# Fitting a minibinder to a PUA domain protein

How can a small protein cover an oily surface that has charged groups along its edges? Burying nonpolar side chains is favorable, but taking water away from a charge carries a cost. That was the problem posed by a PUA domain-containing protein from Thermofilaceae, where the site consisted of a helix and its neighboring strands and loops.

The target sequence, possibly one domain of the full protein: MGEVLSAFELRALEAVILYQLGVEVRLEGASLNVRGVRSRRTSRLKQILLDGKPVITIRANDGFVVPKRDGWEFLARHSDDKRLPCVIVPGDVARFVAEGRTLFSKHVIKAEGEIYPGDEICIKSDNGEIVGSGKALLPGWEMGRIKRGKAVRTR

The starting minibinder, 65 residues long: MVMLRAESIEEVREFFKMFGIINVKKEEIEENKWRAADKSGKREFIIEYDPEEDVYYIYNIRRRR

Modelled complex:
């Protein structure tokens, strides 16, 4: 269901998405059916819906913006450029990621965008398909170059 | 650096409330400029008031880990 967001709320969401995810999107004035779900207890936003579908979760205790796969697909469709923070993996590895398995550094082909440890990022197959998401455990430039260790804690 | 333009102090407060950033500590660093951080210390903002335009700008200093 969700409530209509004000122009200011949409601009604030754009700003936080850019700050936290490094993704430039336009929501205000974009003719998108963007709605917010609020906590009944605190009235703070906890979830963002596009056309009724959950695309972004806002964590209650720190306000972090957390997209899952559908959220990253939304961001990819509505971003002004291709600078999404994504980790690219081979097709056979992509299948394991889709099953929720942790992504190890040795399996990363490359990282796109600017990625630092702790960032929320998307995981793409080498065919361009978004197959998962998670929290980066290494900076993007180390992924695939360091052969030991985890690269992304998948969600 | 991300900049958000707010037309009143109430909008600045609304921004913090929207994202669960409550009990923010503000520290004035210059005339019409404050540093604000959430209690976790993971996010810091600069808030600047422009007296000529009567608006507030919210800048994000950097990501915190």
């Amino acid at each position: 269901m969700g409530e209509v967001l004000s122009a200011f709320e949409l601009r604030a969401l754009e700003a936080v998405i850019l700050y936290q995810l490094g993704v430039e999107v336009r929501l205000e004035g974009a003719s998108l059916n963007v709605r917010g779900v609020r906590s009944r207890r605190t009235s703070r936003l906890k979830q963002i819906l596009l056309d009724g579908k959950p695309v972004i979760t806002i964590r209650a205790n720190d306000g972090f913006v957390v997209p899952k796969r559908d959220g990253w697909e939304f961001l990819a469709r509505h971003s002004d450029d291709k600078r999404l923070p994504c980790v690219i993996v081979p097709g056979d590895v992509a299948r394991f990621v889709a099953e929720g398995r942790t992504l190890f550094s040795k399996h990363v082909i490359k990282a796109e965008g600017e990625i630092y440890p702790g960032d929320e990022i998307c995981i793409k197959s080498d065919n361009g398909e978004i197959v998962g998401s998670g929290k980066a455990l290494l900076p993007g430039w180390e992924m695939g170059r360091i052969k030991r260790g985890k690269a992304v804690r998948t969600r | 650096m991300v900049m958000l333009r707010a037309e009143s102090i109430e909008e600045v407060r609304e921004f913090f409330k929207m994202f669960g950033i409550i009990n923010v500590k503000k520290e004035e660093i210059e005339e019409n400029k404050w540093r604000a951080a959430d209690k976790s210390g993971k996010r810091e903002f600069i808030i600047e008031y422009d007296p000529e335009e009567d608006v507030y700008y919210i800048y994000n200093i950097r990501r915190r880990r």

All structures and binding effects here came from a prediction model, with no laboratory measurement. Each step changed the best design so far, called the parent.

At the outset, the binder's first strand and first helix lay against the target's helix, from Phe8 to Tyr19. Binder loops reached the target's Asp62 and Tyr116.

## Along the target helix

We begin with R5F+E14H, which brought a predicted gain. On the binder's helix, Glu14 had rested against the target's Phe8, close to the like charge of Glu9. His14 kept the Phe8 contact and hydrogen-bonded to Glu9, plausibly replacing repulsion with attraction. On the first strand, Phe5 kept a backbone hydrogen bond to the target's Arg11 and added packing against it. Both changes entered the parent.

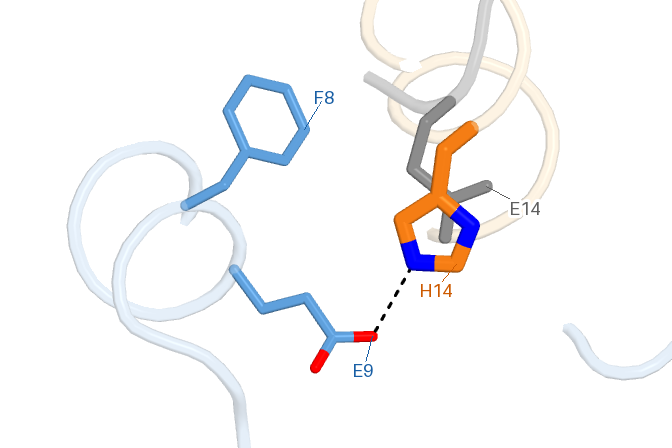
E14H beside the target's Phe8 and Glu9, with the old side chain gray, the new one orange and target residues blue. These views use one predicted model apiece and draw its polar contacts as dashes; the text follows the consensus of the predictions, so the two can differ.

With L4D+R64F, predicted affinity was much lower. The model could not place this binder reliably. Leu4, on the first strand, had nestled among the target's Phe8, Arg11 and Ala12, while Arg64 in the tail had only grazed the target. Putting a carboxylate on that largely nonpolar patch was the likelier problem, though the changes were not separated.

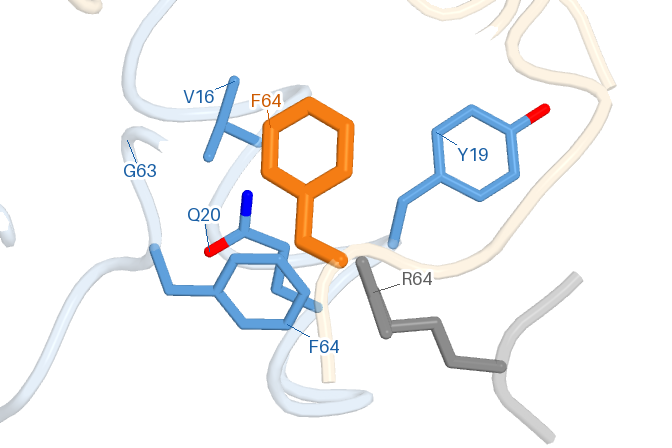
R64F, with the variant laid onto the earlier design's pose, near the target's Tyr19, Gln20 and Phe64.

Next, F5R came out ahead in the prediction. The restored arginine kept the backbone bond to the target's Arg11 but gave up the ring's packing, so the contacts did not explain the gain. This new parent differed from the start only by E14H, which isolated the histidine as beneficial.

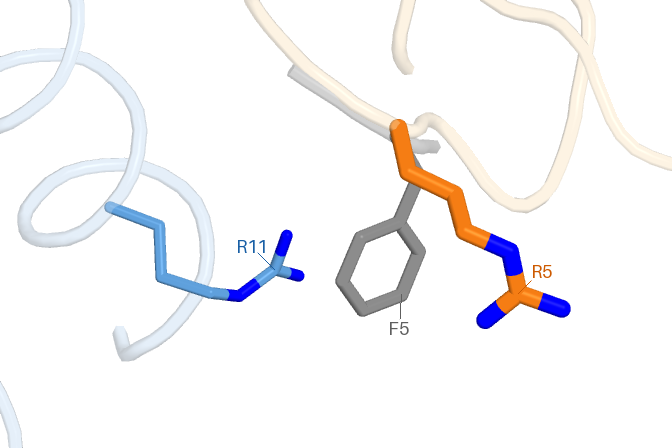
F5R beside the target's Arg11.

F19G+K42R produced a large predicted loss. The binder's helical Phe19 had touched the target's Ala12, Leu13, Val16 and Ile58. Glycine left almost nothing to cover them, and the binder shifted position. In the loop, Lys42 had brushed the target's Asn61 and Asp62, and Arg42 found no lasting partner. The missing ring probably mattered more, especially as glycine also tends to destabilize helices.

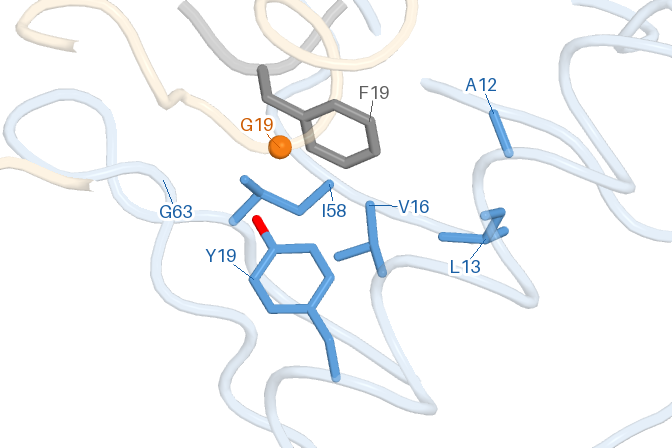
F19G among the target's Ala12, Leu13, Val16 and Ile58.

The pair R5D+F15W was far inferior by the score. No dependable binding arrangement emerged. The binder's helical Phe15 had fitted against the target's Phe8, Ala12 and Val16, where tryptophan may have been too bulky. Aspartate also reversed the charge at position 5 and is poorly suited to strands, so either change could have contributed.

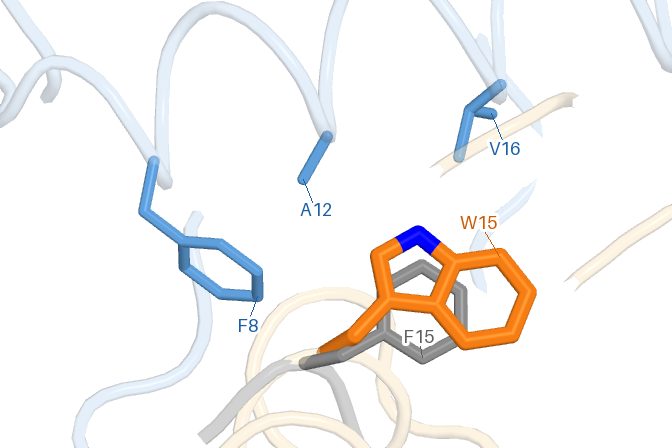
F15W against the target's Phe8, Ala12 and Val16.

## The rim and the neighboring loops

E11L+R65F left predicted affinity about level. Leu11 on the binder's helix touched the target's Phe8, as glutamate had. At the binder's tip, Phe65 kept arginine's contact with the target's Tyr116 and added Pro117. Extra nonpolar surface apparently offered little at these edges, and the parent stayed.

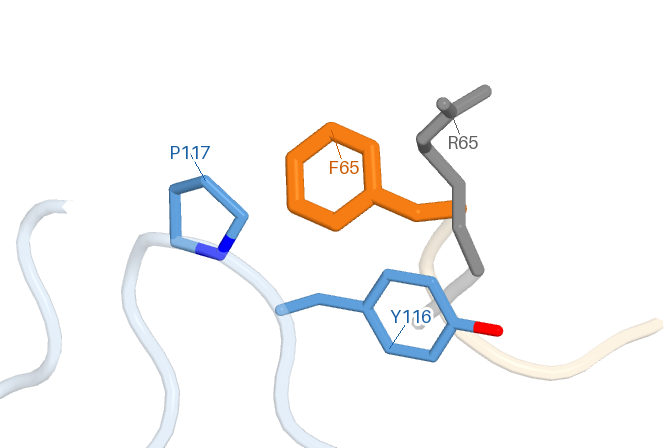
R65F beside the target's Tyr116 and Pro117.

Predicted affinity decreased sharply with M18H+R64Q. Met18, on the binder's helix, had lain against the target's Glu9, Ala12 and Leu45. Histidine kept the backbone bond to Leu45 but exchanged that packing for hydrogen bonds to the target's Arg38 and Ser43 backbone. In the tail, Gln64 lost arginine's salt bridge to the target's Asp119 and its contacts with Gln20. Either sacrifice could have outweighed the new bonds.

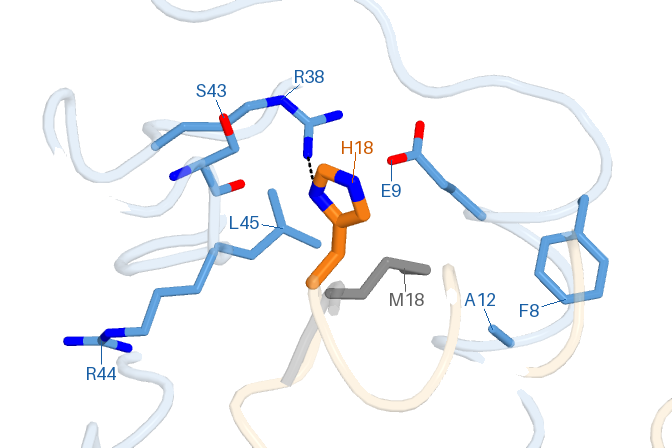
M18H among the target's Glu9, Ala12, Arg38, Ser43 and Leu45.

R43W+F45M came out far ahead in the prediction. The binder's loop residue Arg43 had leaned on the target's Asp62 and bonded to its backbone. Trp43 kept the bond and settled against Gly63, where the absence of a side chain can leave room for a flat ring. Binder position 45, in a strand, made no sustained contact before or after. Tryptophan was therefore the more plausible cause, though an indirect role for methionine remained possible. Both were carried forward.

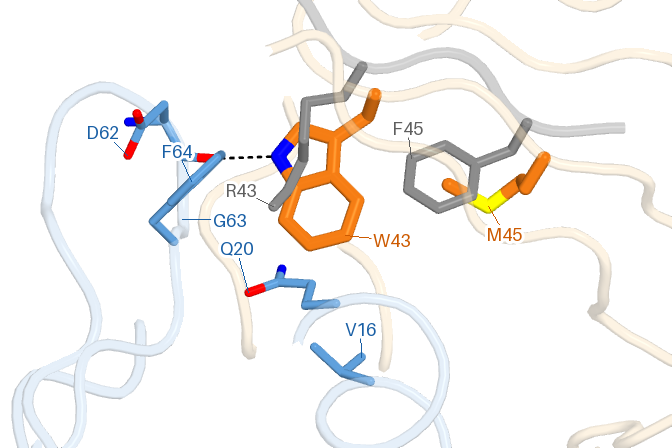
R43W+F45M near the target's Val16, Asp62, Gly63 and Phe64.

For K17Y+M18N, the result was a large predicted loss. On the binder's helix, Tyr17 replaced lysine's contact with the target's Ser43 by packing on Thr42 and Arg44 and bonding to the Thr42 backbone. Asn18 bonded to the target's Arg38 and stayed beside Leu45, but left Glu9 and Ala12. As with histidine, new polar bonds seemed a poor exchange for methionine's flexible, nonpolar reach.

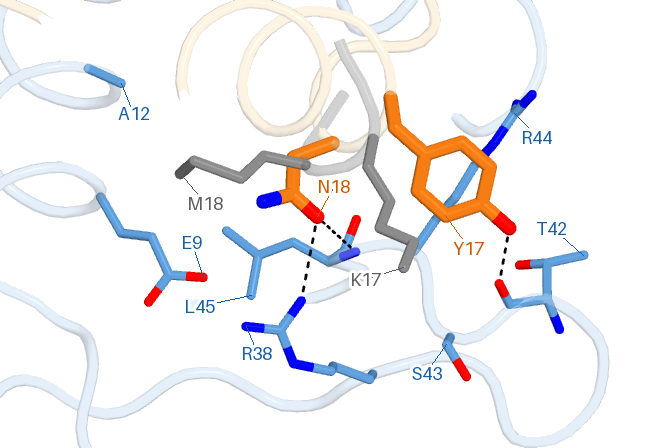
K17Y+M18N near the target's Arg38, Thr42, Ser43, Arg44 and Leu45.

## The nonpolar face and Tyr19

Predicted affinity was much lower for L4Q+K17R. The binder's Gln4 touched the same target residues as leucine, Phe8, Arg11 and Ala12, and even bonded to the Phe8 backbone. However, the binder's neighboring Arg5 lost its bond to Arg11, and Arg17 only skimmed the target loop that lysine had touched. Burying an amide may have been costly, consistent with the earlier aspartate at position 4.

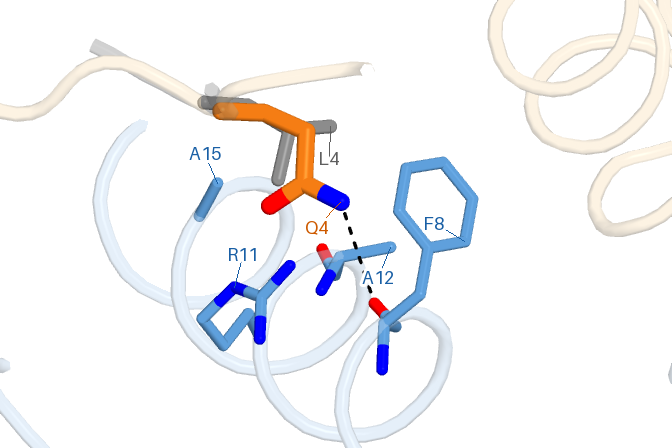
L4Q among the target's Phe8, Arg11, Ala12 and Ala15.

F15V+W43E fell far behind in the prediction. The model found no convincing placement. Valine shortened the binder's reach toward the target's Phe8, Ala12 and Val16, while glutamate removed the ring over Gly63 and put negative charge near Asp62. With two contact regions altered, the blame could not be divided.

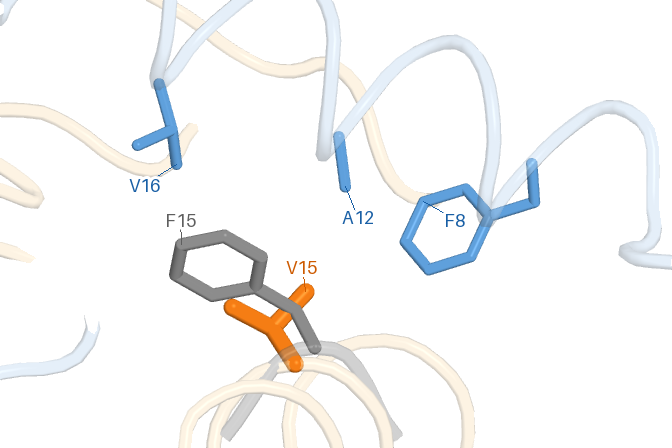
F15V facing the target's Phe8, Ala12 and Val16.

N60L alone was essentially even by the score. On the binder's fifth strand, Asn60 had made a backbone hydrogen bond with the target's Tyr19. Leucine instead packed against Ala15, Val16 and Tyr19, while the binder's Val2 lost its own bond to Tyr19. These effects may have cancelled, and the parent was retained.

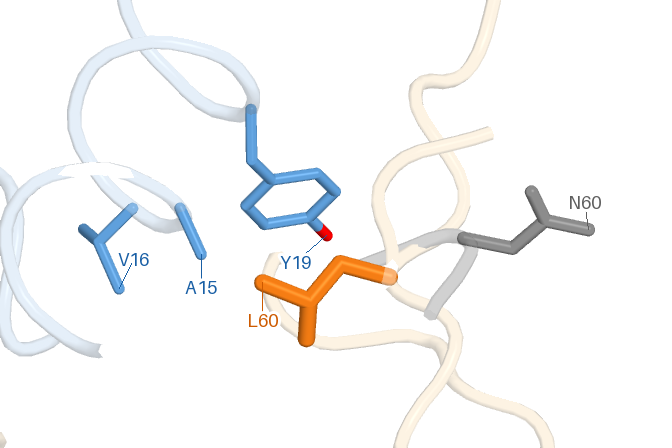
N60L beside the target's Ala15, Val16 and Tyr19.

N60G likewise made no clear difference to predicted affinity, and was not kept. Glycine preserved the backbone bond to the target's Tyr19, suggesting that the asparagine side chain had contributed little.

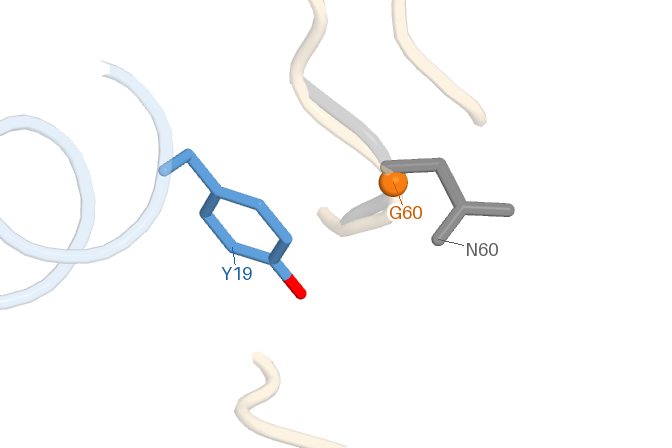
N60G beside the target's Tyr19.

E11D+F19L was markedly inferior by the score. The binder's Asp11 still touched the target's Phe8. Leu19 made a backbone bond with the target's Gly63 but lost phenylalanine's packing on Leu13, Val16 and Ile58. The binder's Leu4 and His14 also slipped off Phe8. A nonpolar side chain was perhaps insufficient at position 19 without the ring's size and shape.

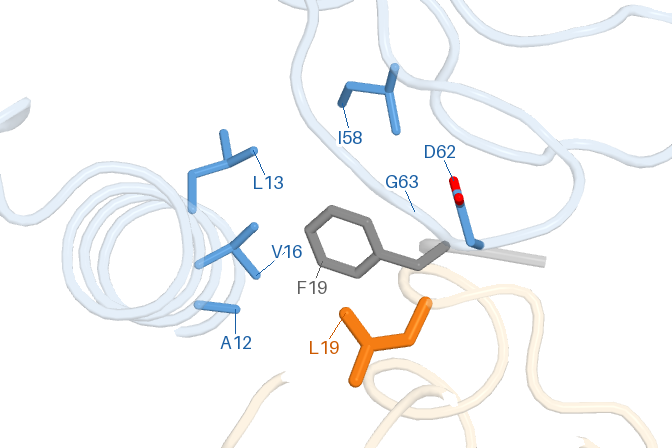
F19L near the target's Leu13, Val16, Ile58 and Gly63.

## Around the binder's strands and tail

After K17E+R63K, predicted affinity was roughly unchanged. Glu17 on the binder's helix made only glancing contact with the target's Ser43 and Arg44. In the tail, Lys63 kept arginine's packing on the target's Phe64 and its bond to the Asp62 backbone, but lost the Asp62 salt bridge and the Gln20 contact. Those interactions seemed dispensable, and the parent stood.

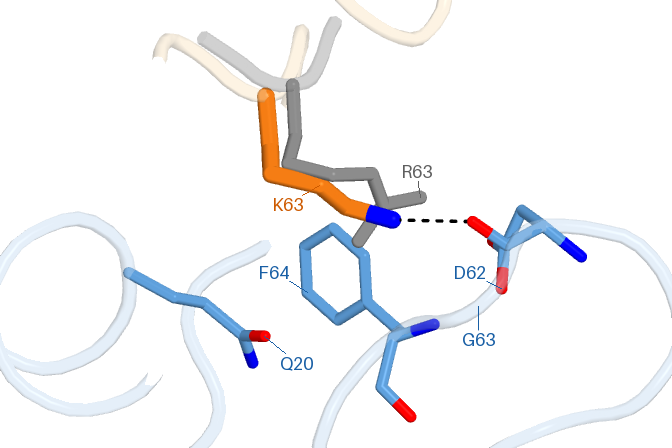
R63K near the target's Gln20, Asp62 and Phe64.

V2L+F15R led to a large predicted loss. Its position on the target could not be modelled with confidence. Val2, on the binder's first strand, had touched the target's Ala15, Leu18 and Tyr19, and leucine may have crowded them. The stronger suspect was arginine, which brought a charge to the nonpolar patch formerly covered by the binder's Phe15.

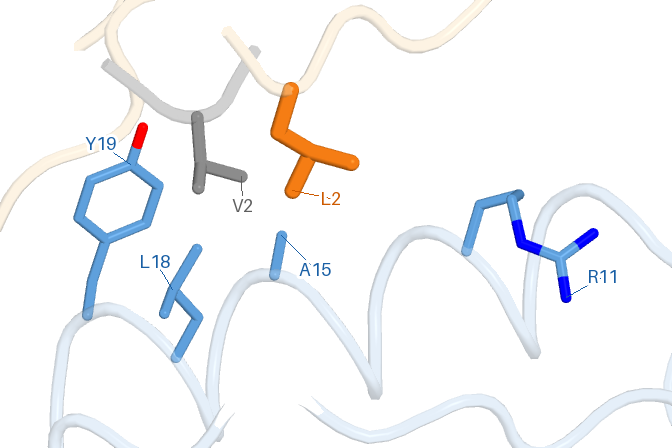
V2L near the target's Ala15, Leu18 and Tyr19.

With F19Y+Y59R, predicted affinity decreased. The binder's new tyrosine kept contact with the target's Val16 and Ile58 but lost Leu13. Binder position 59, on the fifth strand, only brushed the target's Tyr19 in either form. The setback was milder than in the steps with glycine or leucine at position 19, suggesting that the ring helped while its hydroxyl fitted poorly.

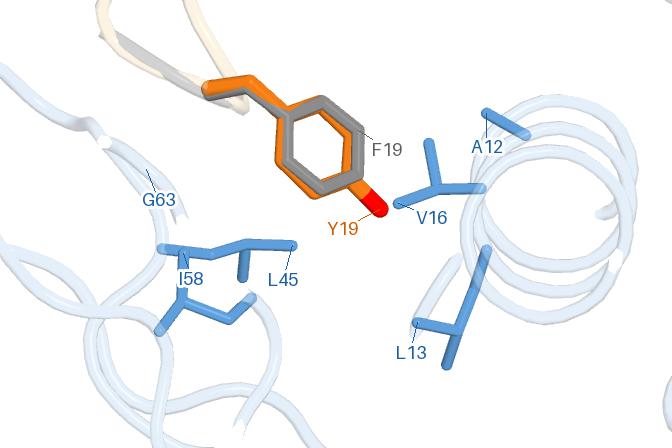
F19Y among the target's Leu13, Val16 and Ile58.

N23L+A37V+E44N+N60L was superior by the score and became the parent. Binder positions 23, in a loop, and 37, in a strand, stayed out of regular contact. Asn44, on the fourth strand, made a backbone hydrogen bond with the target's Tyr19 that glutamate had lacked, and Leu60 traded its predecessor's bond for packing on that tyrosine. The binder's Lys42 also gained a salt bridge to the target's Asp62, though it came near the like charge of Arg59. Because N60L alone had been neutral, the gain apparently needed at least one of the other changes.

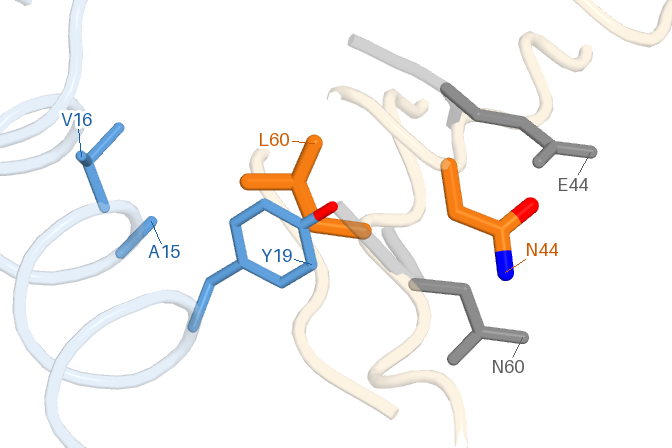
E44N+N60L near the target's Ala15, Val16 and Tyr19.

## What the target asks of a binder

That design was the best overall: MVMLRAESIEEVRHFFKMFGIILVKKEEIEENKWRAVDKSGKWNMIIEYDPEEDVYYIYLIRRRR

It carried E14H+N23L+A37V+R43W+E44N+F45M+N60L. Its interface was modelled with confidence, and it came out far ahead of the start in the prediction.

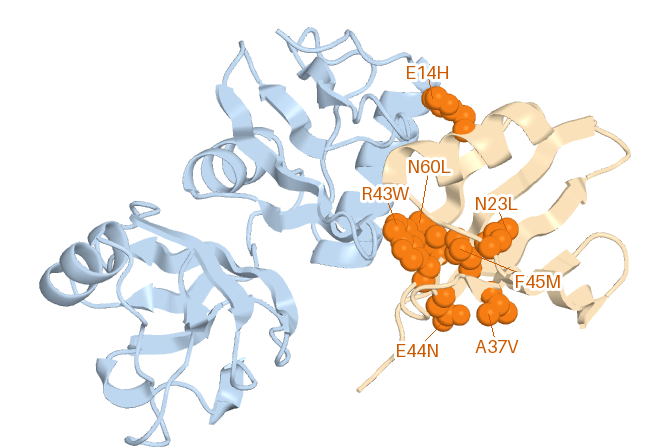
The whole final complex, with the target pale blue, the binder pale orange and side chains that differ from the start as orange spheres.

The predictions favored a closely fitted nonpolar core. In the binder, that meant Leu4 and Phe15 over the target's Phe8 and Ala12, Met18 reaching Leu45, and Phe19 against Leu13, Val16 and Ile58, with Val2 beside Ala15. Most of this evidence came from paired changes, so individual roles remained inferences.

Around that core, they favored histidine at binder position 14 to partner the target's Glu9, and arginine over phenylalanine at position 5. They also favored designs with Trp43, whose ring finally lay against the target's Val16, Tyr19, Gly63 and Phe64. Binder positions 11, 17, 60, 63 and 65 each accepted some substitution with little predicted effect.

The things to avoid, by these predictions, were charged or polar side chains at binder positions 4, 15 and 18, and rings made larger or taken away at 15 and 19. New hydrogen bonds did not appear to repay the loss of well-fitted nonpolar packing.